# Shaping a nanobody interface for a Vibrio DUF2195 protein

Target, a DUF2195 family protein from Vibrio (possibly a single domain of it): MKFKFLTLLMFVSLNLNAGDTTVETFVHAVYTYGRDTGQAENMLVVKVSNPVQGCEDGFYISPEDNRTNSGFSSLLLSAFHANSKVYFAAYTHDLKIGQHCKAHSIGLVR

Starting nanobody: QVQLQESGGGLVQAGGSLRLSCAASGSIFRIDYMGWYRQAPGKQREFVAISNGISSVYAGSVKGRFTISRDNAKNTVYLQMNSLEPEDTAVYYCNVSFGLSSYWGQGTQVTVSA

In silico complex, binder last:
């Protein structure tokens, strides 16, 4: 009677899905959240005009990034009012909230 | 709290058409996106179509065959599904998004027979 141990080959997907995604789009809406909103407190949530596959609900800027870098809110406000194209770089895995991707970089582009 | 009521699923022969509907009700302050996702047996839920009320985005596998539309006065989203194929067989879920919040329907079964 021979028992062979089934060797579970763990696919070490070394963050093939943890890289950045980049997109250029337009701002449809921007939300910020006050106290007592739980996970959303002091977050920026961005809805884009053409929802992006993989980030279908849009993007968020973490509370820490929003607090420490006023550039995020300033550029988003400018893009919203001017209807300017915005570049987003966001993480595609592990840091999503629902279908919102965590953005780490934004820029106004033409 | 938002409630979603899906309808229009069923059995159809390949090449046929179906129209799905989803009405949102309850404590609706604002809706940013309404969309459709599907899940086939043994597969992950996948994106089908989404609309912000002005423009729409489709998964590559359904583009040209499916059309999403919204009636904002009724908080209702539709999915017109034409040229249906057996690979379109899935449970179709309505999704509504507002800010960070996301709401899901119970799903409606679509079965496409050869």
């Amino acid at each position: 009677m021979k028992f062979k141990f089934l060797t579970l080959l763990m696919f070490v997907s070394l963050n093939l899905n943890a890289g950045d995604t980049t997109v250029e789009t337009f701002v449809h809406a921007v939300y910020t959240y006050g106290r007592d909103t739980g996970q959303a407190e002091n977050m920026l949530v961005v809805k884009v005009s053409n929802p992006v596959q993989g980030c279908e609900d849009g993007f968020y800027i973490s509370p820490e990034d929003n607090r420490t870098n006023s550039g995020f809110s300033s550029l988003l406000l400018s893009a919203f009012h001017a209807n300017s194209k915005v570049y987003f770089a966001a993480y595609t895995h592990d840091l999503k909230i629902g279908q919102h991707c965590k953005a780490h970089s934004i820029g106004l582009v033409r | 709290q938002v409630q979603l009521q899906e309808s229009g699923g069923g059995l159809v022969q390949a090449g046929g058409s179906l129209r799905l509907s989803c009405a949102a009700s309850g404590s609706i302050f604002r809706i940013d996106y309404m969309g459709w996702y599907r899940q086939a047996p043994g597969k992950q839920r996948e994106f089908v179509a989404i609309s912000n009320g002005i423009s729409s985005v489709y998964a590559g596998s359904v583009k040209g065959r499916f059309t999403i539309s919204r009636d904002n006065a009724k908080n209702t989203v539709y999915l017109q599904m034409n040229s249906l194929e057996p690979e379109d067989t899935a449970v179709y879920y309505c999704n509504v998004s507002f800010g960070l919040s996301s709401y899901w329907g119970q799903g409606t079964q679509v079965t496409v027979s050869a």

The site spans target strands bearing His28, Tyr31, Tyr33, Met43, Val45, Lys47 and Val48, and loops that include Ser49, Pro51, Glu56, Asp57, Ile97 and His100. The nanobody meets it with all three complementarity-determining regions (CDRs) and part of its framework. Residues are numbered sequentially along each chain, not by an antibody scheme.

Every structure and outcome here is computed rather than measured. Each step makes substitutions in the baseline, the best design so far, and is compared with it.

## CDR1 and CDR3 against the target's strands

Step 1 makes G99Y in CDR3, and the design ranks far worse. The binder's Gly99 hydrogen-bonds through its backbone to target Lys47 and His100. With tyrosine there, no reliable pose emerges. A rigid ring may be hard to accommodate so close to the target, though no contacts are available to test that idea.

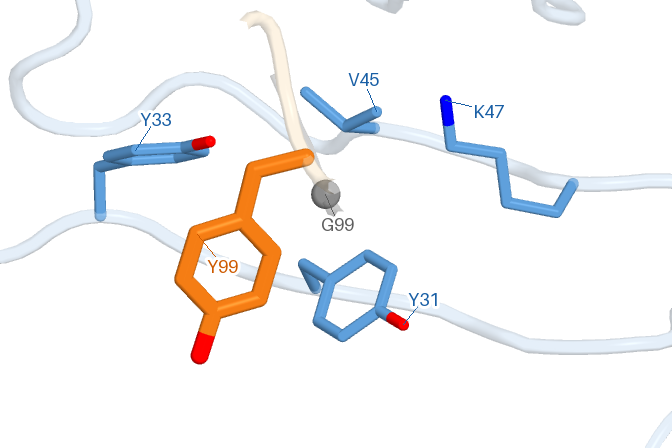
G99Y near target Tyr31, Tyr33, Val45 and Lys47, with the old side chain in gray, the new one in orange and target residues in blue. Dashes in these pictures mark polar contacts in a single prediction; the text counts only contacts that most of the models share.

In step 2, D32W in CDR1 brings a large predicted loss. The binder's Asp32 hydrogen-bonds to target Tyr31 and rests against both that residue and Lys47. Tryptophan gives up these contacts to lie against target His28, and the binder's Arg30 also loses its hydrogen bond to Tyr31. Added nonpolar surface seems a poor exchange for the polar contacts.

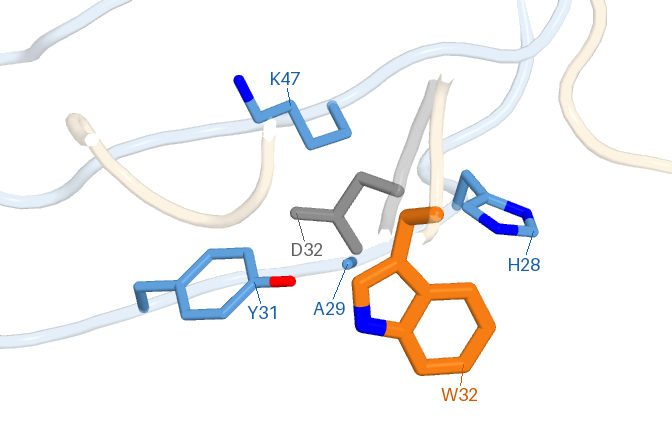
D32W with target His28, Ala29, Tyr31 and Lys47.

Step 3, L100I in CDR3, is predicted to improve binding. The binder's Leu100 sits among target Ala40, Met43, Val45, Ile97 and His100, with a backbone hydrogen bond to target Tyr33. Isoleucine keeps that bond and now also packs against Tyr33, while drawing away from Ala40 and Met43. The side chains are isomers, so the gain probably reflects how branching nearer the backbone fits this largely hydrophobic pocket. L100I enters the baseline.

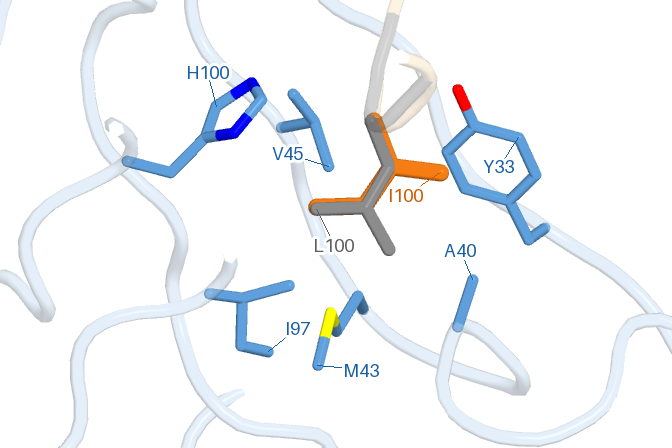
L100I among target Tyr33, Ala40, Met43, Val45, Ile97 and His100.

Step 4 pairs R30Y with D32F in CDR1 and ranks lower. Both original residues hydrogen-bond to target Tyr31. The new Tyr30 only grazes it, and Phe32 lies against target His28 and Lys47. The binder's Phe98 also leaves Tyr31, although Ile100 reaches target Met43. Loosening the hold on Tyr31 is a plausible cause, to which either substitution could contribute.

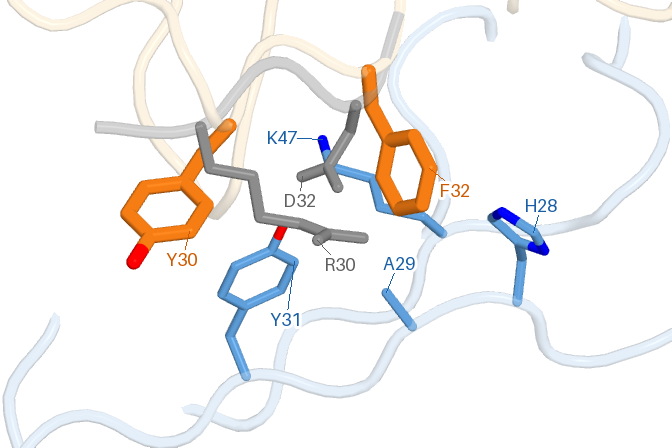
R30Y and D32F beside target His28, Ala29, Tyr31 and Lys47.

Step 5 combines Y33R in CDR1 with G99R in CDR3, and the pair is predicted to stabilize the complex. The binder's Tyr33 lies against target Lys47, Pro51 and Asp57 and hydrogen-bonds to the Val48 backbone. Arginine trades all this for a salt bridge with Asp57. Arg99 keeps glycine's backbone bonds and adds packing against target Tyr31 and Tyr33, so this position can hold a long side chain.

Nearby, the binder's Asp32 gains a salt bridge with target Lys47, and its Tyr37 and Asn52 gain hydrogen bonds to Glu56 and the Val48 backbone, respectively. Binder Ile50 leaves Pro51, and Ser97 loses its bond to Lys47. Better charge pairing and new packing could both matter, and neither substitution can take sole credit. Both join L100I in the baseline.

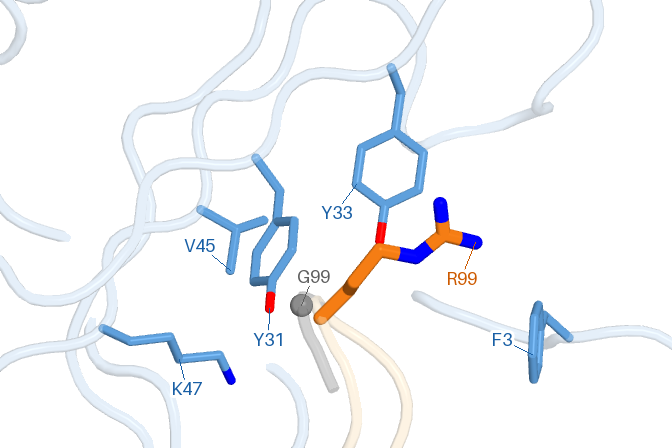
G99R with target Tyr31, Tyr33, Val45 and Lys47.

With R99N and Y103R, both in CDR3, step 6 gives a predicted loss. Asn99 retains arginine's packing and backbone bonds and adds a hydrogen bond to target Tyr33. Position 103 has no lasting contact before or after. The binder's Ser97 regains its bond to target Lys47, but the salt bridge between Asp32 and that lysine disappears, which may outweigh the additions. This step cannot separate the two substitutions.

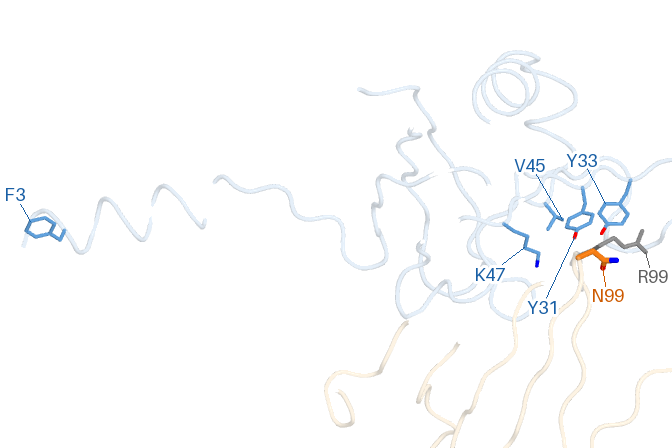
R99N with target Tyr31, Tyr33, Val45 and Lys47.

## CDR2 and the length of CDR3

Step 7 introduces N52W in CDR2 and ranks far lower. The binder's Asn52 hydrogen-bonds to the backbone of target Val48 and Ser49, a role well suited to a small amide. The tryptophan variant has no dependable pose. Its indole is probably too bulky to approach the backbone in the same way.

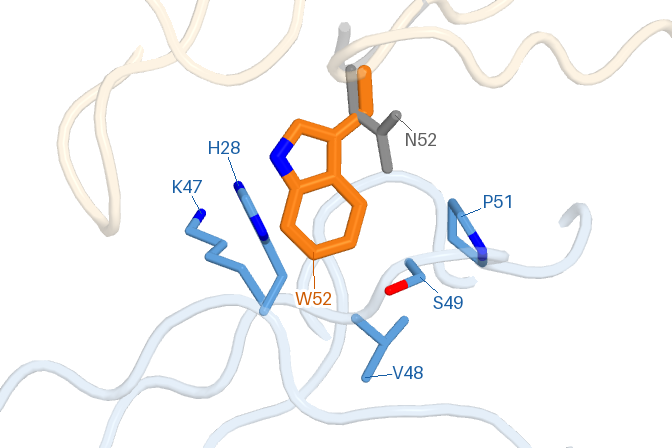
N52W laid onto the earlier design's pose, near target His28, Lys47, Val48, Ser49 and Pro51.

R99S, in step 8, is predicted to impair binding. Serine keeps the backbone bonds and the contact with target Tyr31, but hydrogen-bonds to target Tyr33 instead of packing on it. The binder's Arg33 gains packing against Glu56 and Asp57, yet Asp32 again loses its salt bridge with Lys47. That bridge is absent with glycine, asparagine and serine at position 99, suggesting that arginine helps support it indirectly.

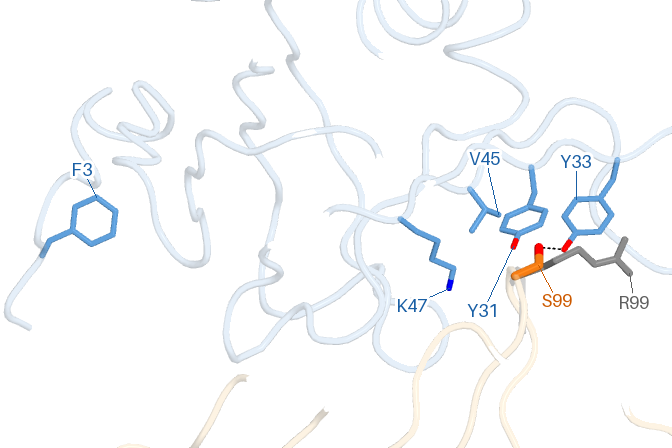
R99S with target Tyr31, Tyr33, Val45 and Lys47.

Step 9 makes Y103R alone, and the design ranks worse. Neither side chain holds a steady contact with the target, so no direct interaction explains the result. Elsewhere, the binder's Asp32 loses target Tyr31 and Arg99 loses its packing on target Tyr33, while Asn52 gains a backbone bond to Lys47. Tyr103 may help position CDR3. The loss in step 6 therefore cannot simply be charged to R99N.

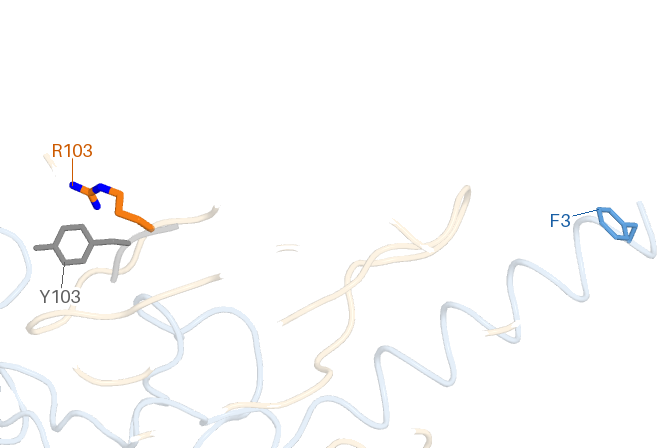
Y103R with target Phe3.

In step 10, I54F in CDR2 leaves the ranking about the same. Phenylalanine rests against target His28 and Ser49, just as isoleucine does. The larger ring seems to fit without finding a new partner, and the baseline keeps Ile54.

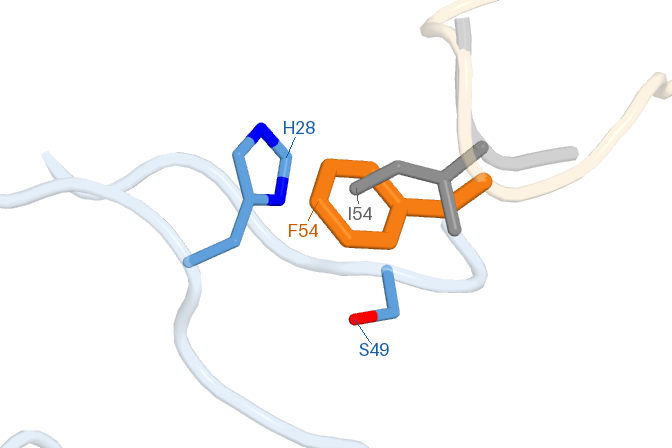
I54F beside target His28 and Ser49.

## Around the target's Val45 and Lys47

Step 11, I100E, is predicted to destabilize the complex severely. The baseline's Ile100 nestles among target Tyr33, Met43, Val45, Ile97 and His100, whereas the glutamate variant cannot be placed with confidence. Burying a carboxylate among mostly nonpolar side chains would strip away its water with little compensation, a likely reason for the loss.

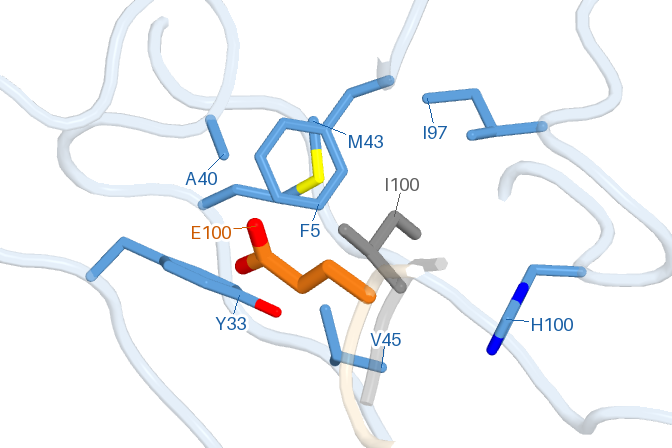
I100E laid onto the earlier design's pose, among target Tyr33, Met43, Val45, Ile97 and His100.

The substitution in step 12 is D32Q, and it ranks far worse. Glutamine, longer and uncharged, only brushes target Tyr31 and Lys47, giving up aspartate's hydrogen bond and salt bridge. The binder's Arg99 loses its contacts with the same residues, and Asn52 loses its bond to the Ser49 backbone. New packing by Asn52 on target Pro51, and by Ile100 on Ala40 and Tyr60, does not compensate. Asp32 appears to help organize all three CDRs.

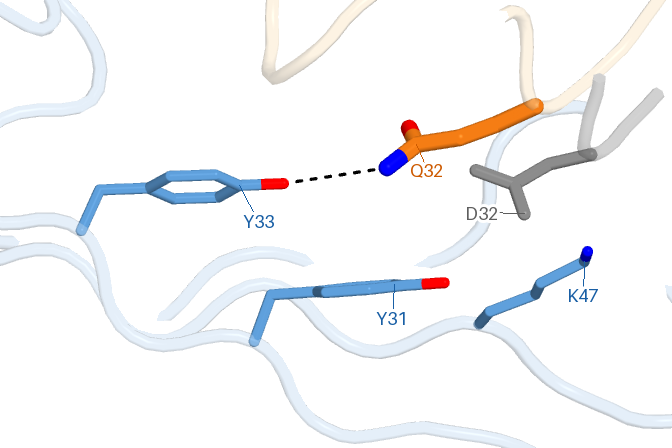
D32Q with target Tyr31, Tyr33 and Lys47.

Step 13 joins D32N to S101I in CDR3, for a large predicted loss. Asparagine is close to aspartate in size and hydrogen-bonds to target Lys47, but it cannot form the salt bridge and no longer engages Tyr31. Position 101 makes no steady contact in either form. The binder's Arg99 and Asn52 suffer the same losses as in step 12, although Asn52 picks up Lys47 and Arg33 packs on Glu56. The resemblance points to the missing negative charge, though S101I may contribute.

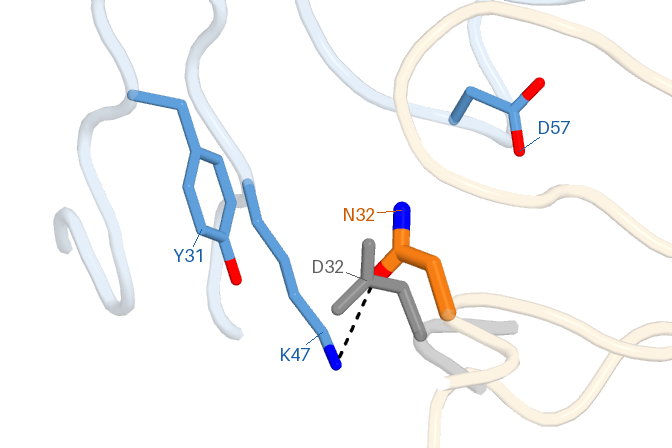
D32N with target Tyr31, Lys47 and Asp57.

## CDR2 and CDR3 at the target's loops

For I54L in step 14, predicted binding is essentially unchanged. Leucine makes the same contacts with target His28 and Ser49 as isoleucine and phenylalanine. This spot seems indifferent to the shape of a nonpolar side chain, and Ile54 stays.

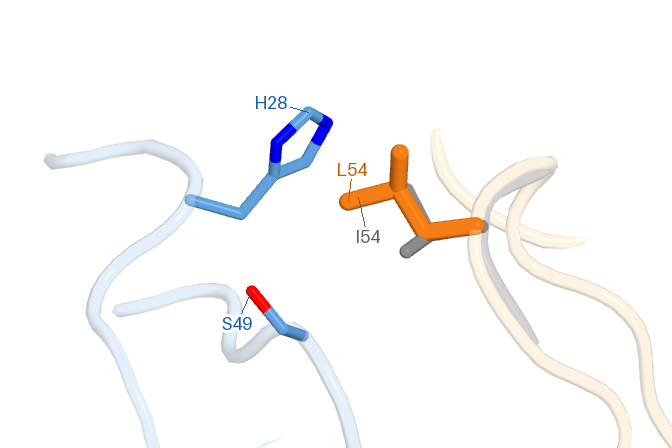
I54L beside target His28 and Ser49.

Step 15 makes R99D and S102R in CDR3, and the design ranks far lower. In the baseline, Arg99 lies against target Tyr31 and Tyr33, while Ser102 just skims target Gly98. The variant yields no trustworthy pose. Aspartate would shorten the side chain at 99 and put a like charge near the binder's Asp32, and arginine at 102 might crowd the target loop. Either could be responsible.

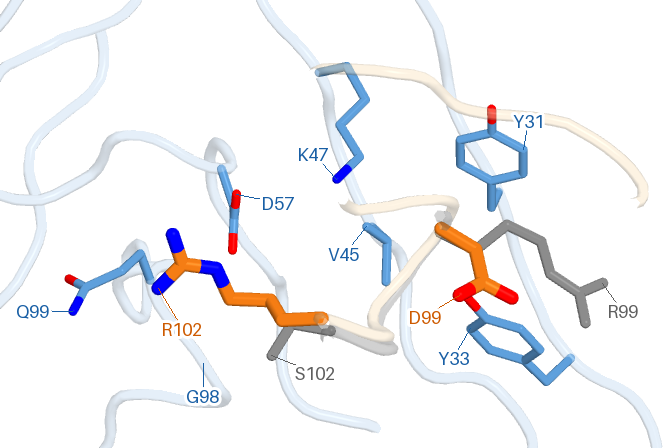
R99D and S102R with target Tyr31, Tyr33, Lys47, Asp57, Gly98 and Gln99.

Together, S55G and Y58L in CDR2 are predicted to impair binding greatly in step 16. The binder's Ser55 hydrogen-bonds to the backbone of target Ser49, whereas glycine makes only glancing contact with Ser49 and Pro51. Position 58 grazes target Gln53 with either side chain. The binder's Arg30 gains a bond to His28 and Ile50 regains Pro51, without rescuing the design. The missing hydroxyl and a more flexible loop are plausible causes, but Y58L cannot be excluded.

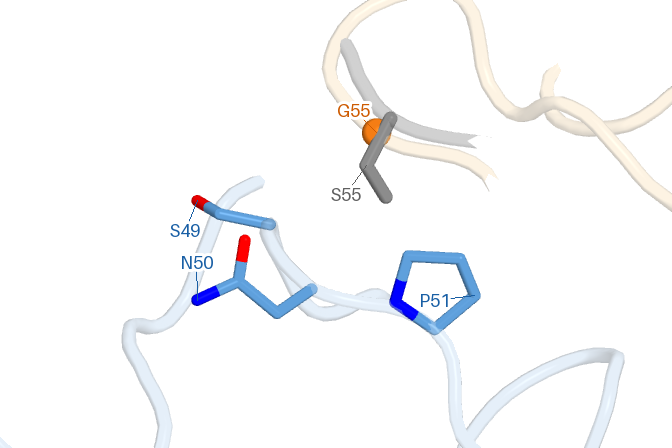
S55G near target Ser49, Asn50 and Pro51.

Step 17 combines I50V in CDR2 with I100S in CDR3 and ranks far worse. No reliable pose is found. Valine shortens the side chain that rests on target Glu56, and serine leaves a small polar group to fill the pocket around Val45. The second change fits the pocket's apparent preference for nonpolar residues, although neither is tested alone.

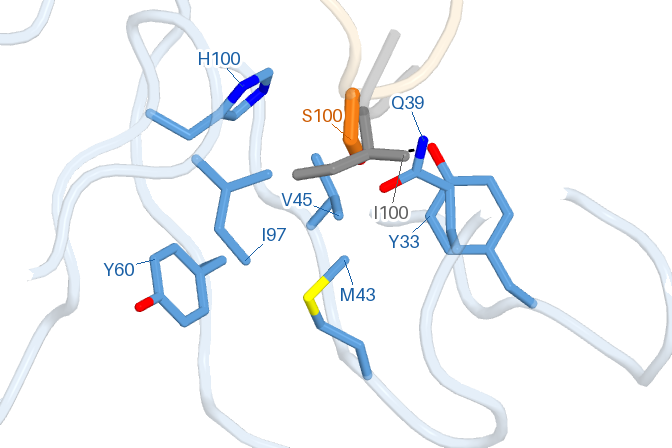
I100S among target Tyr33, Met43, Val45, Tyr60, Ile97 and His100.

## The assembled interface

The best design is the baseline set in step 5, carrying Y33R, G99R and L100I. It ranks far better than the starting nanobody, and its interface is predicted with moderate confidence.

Final nanobody: QVQLQESGGGLVQAGGSLRLSCAASGSIFRIDRMGWYRQAPGKQREFVAISNGISSVYAGSVKGRFTISRDNAKNTVYLQMNSLEPEDTAVYYCNVSFRISSYWGQGTQVTVSA

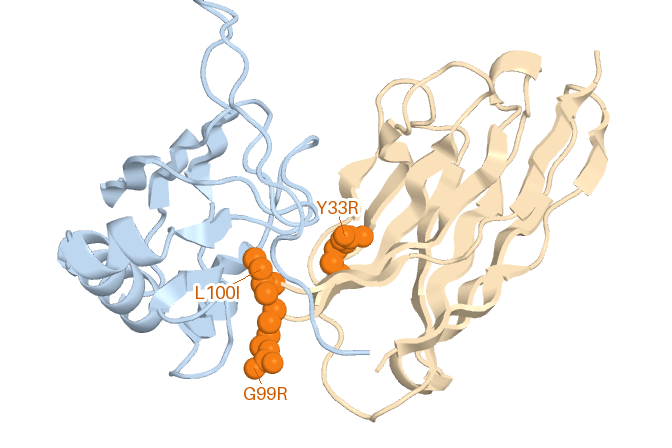
The whole final complex, with the target in pale blue, the binder in pale orange and the side chains that differ from the start as orange spheres.

## What the target asks of a binder

The predictions favor complementary charges in CDR1. Binder Asp32 pairs with target Lys47 and hydrogen-bonds to Tyr31, and every aromatic or amide replacement appears in a lower-ranking design. Binder Arg33 pairs with target Asp57, though its benefit is seen only together with Arg99.

In CDR3, they favor arginine at 99, lying against target Tyr31 and Tyr33 while its backbone bonds to Lys47 and His100. Position 100 calls for a branched hydrophobic side chain in the Val45 pocket, with isoleucine ahead of leucine. In CDR2, the small polar Asn52 and Ser55 hold the target backbone around Ser49, while position 54 accepts isoleucine, leucine or phenylalanine about equally. Framework Tyr37 and Phe47, never varied here, rest against target Glu56.

The predictions argue against removing the charge at 32, putting tryptophan at 52, replacing Arg99 with a short side chain, or placing an acid in the pocket at 100. They also favor keeping Tyr103 over arginine, even though it makes no steady contact with the target.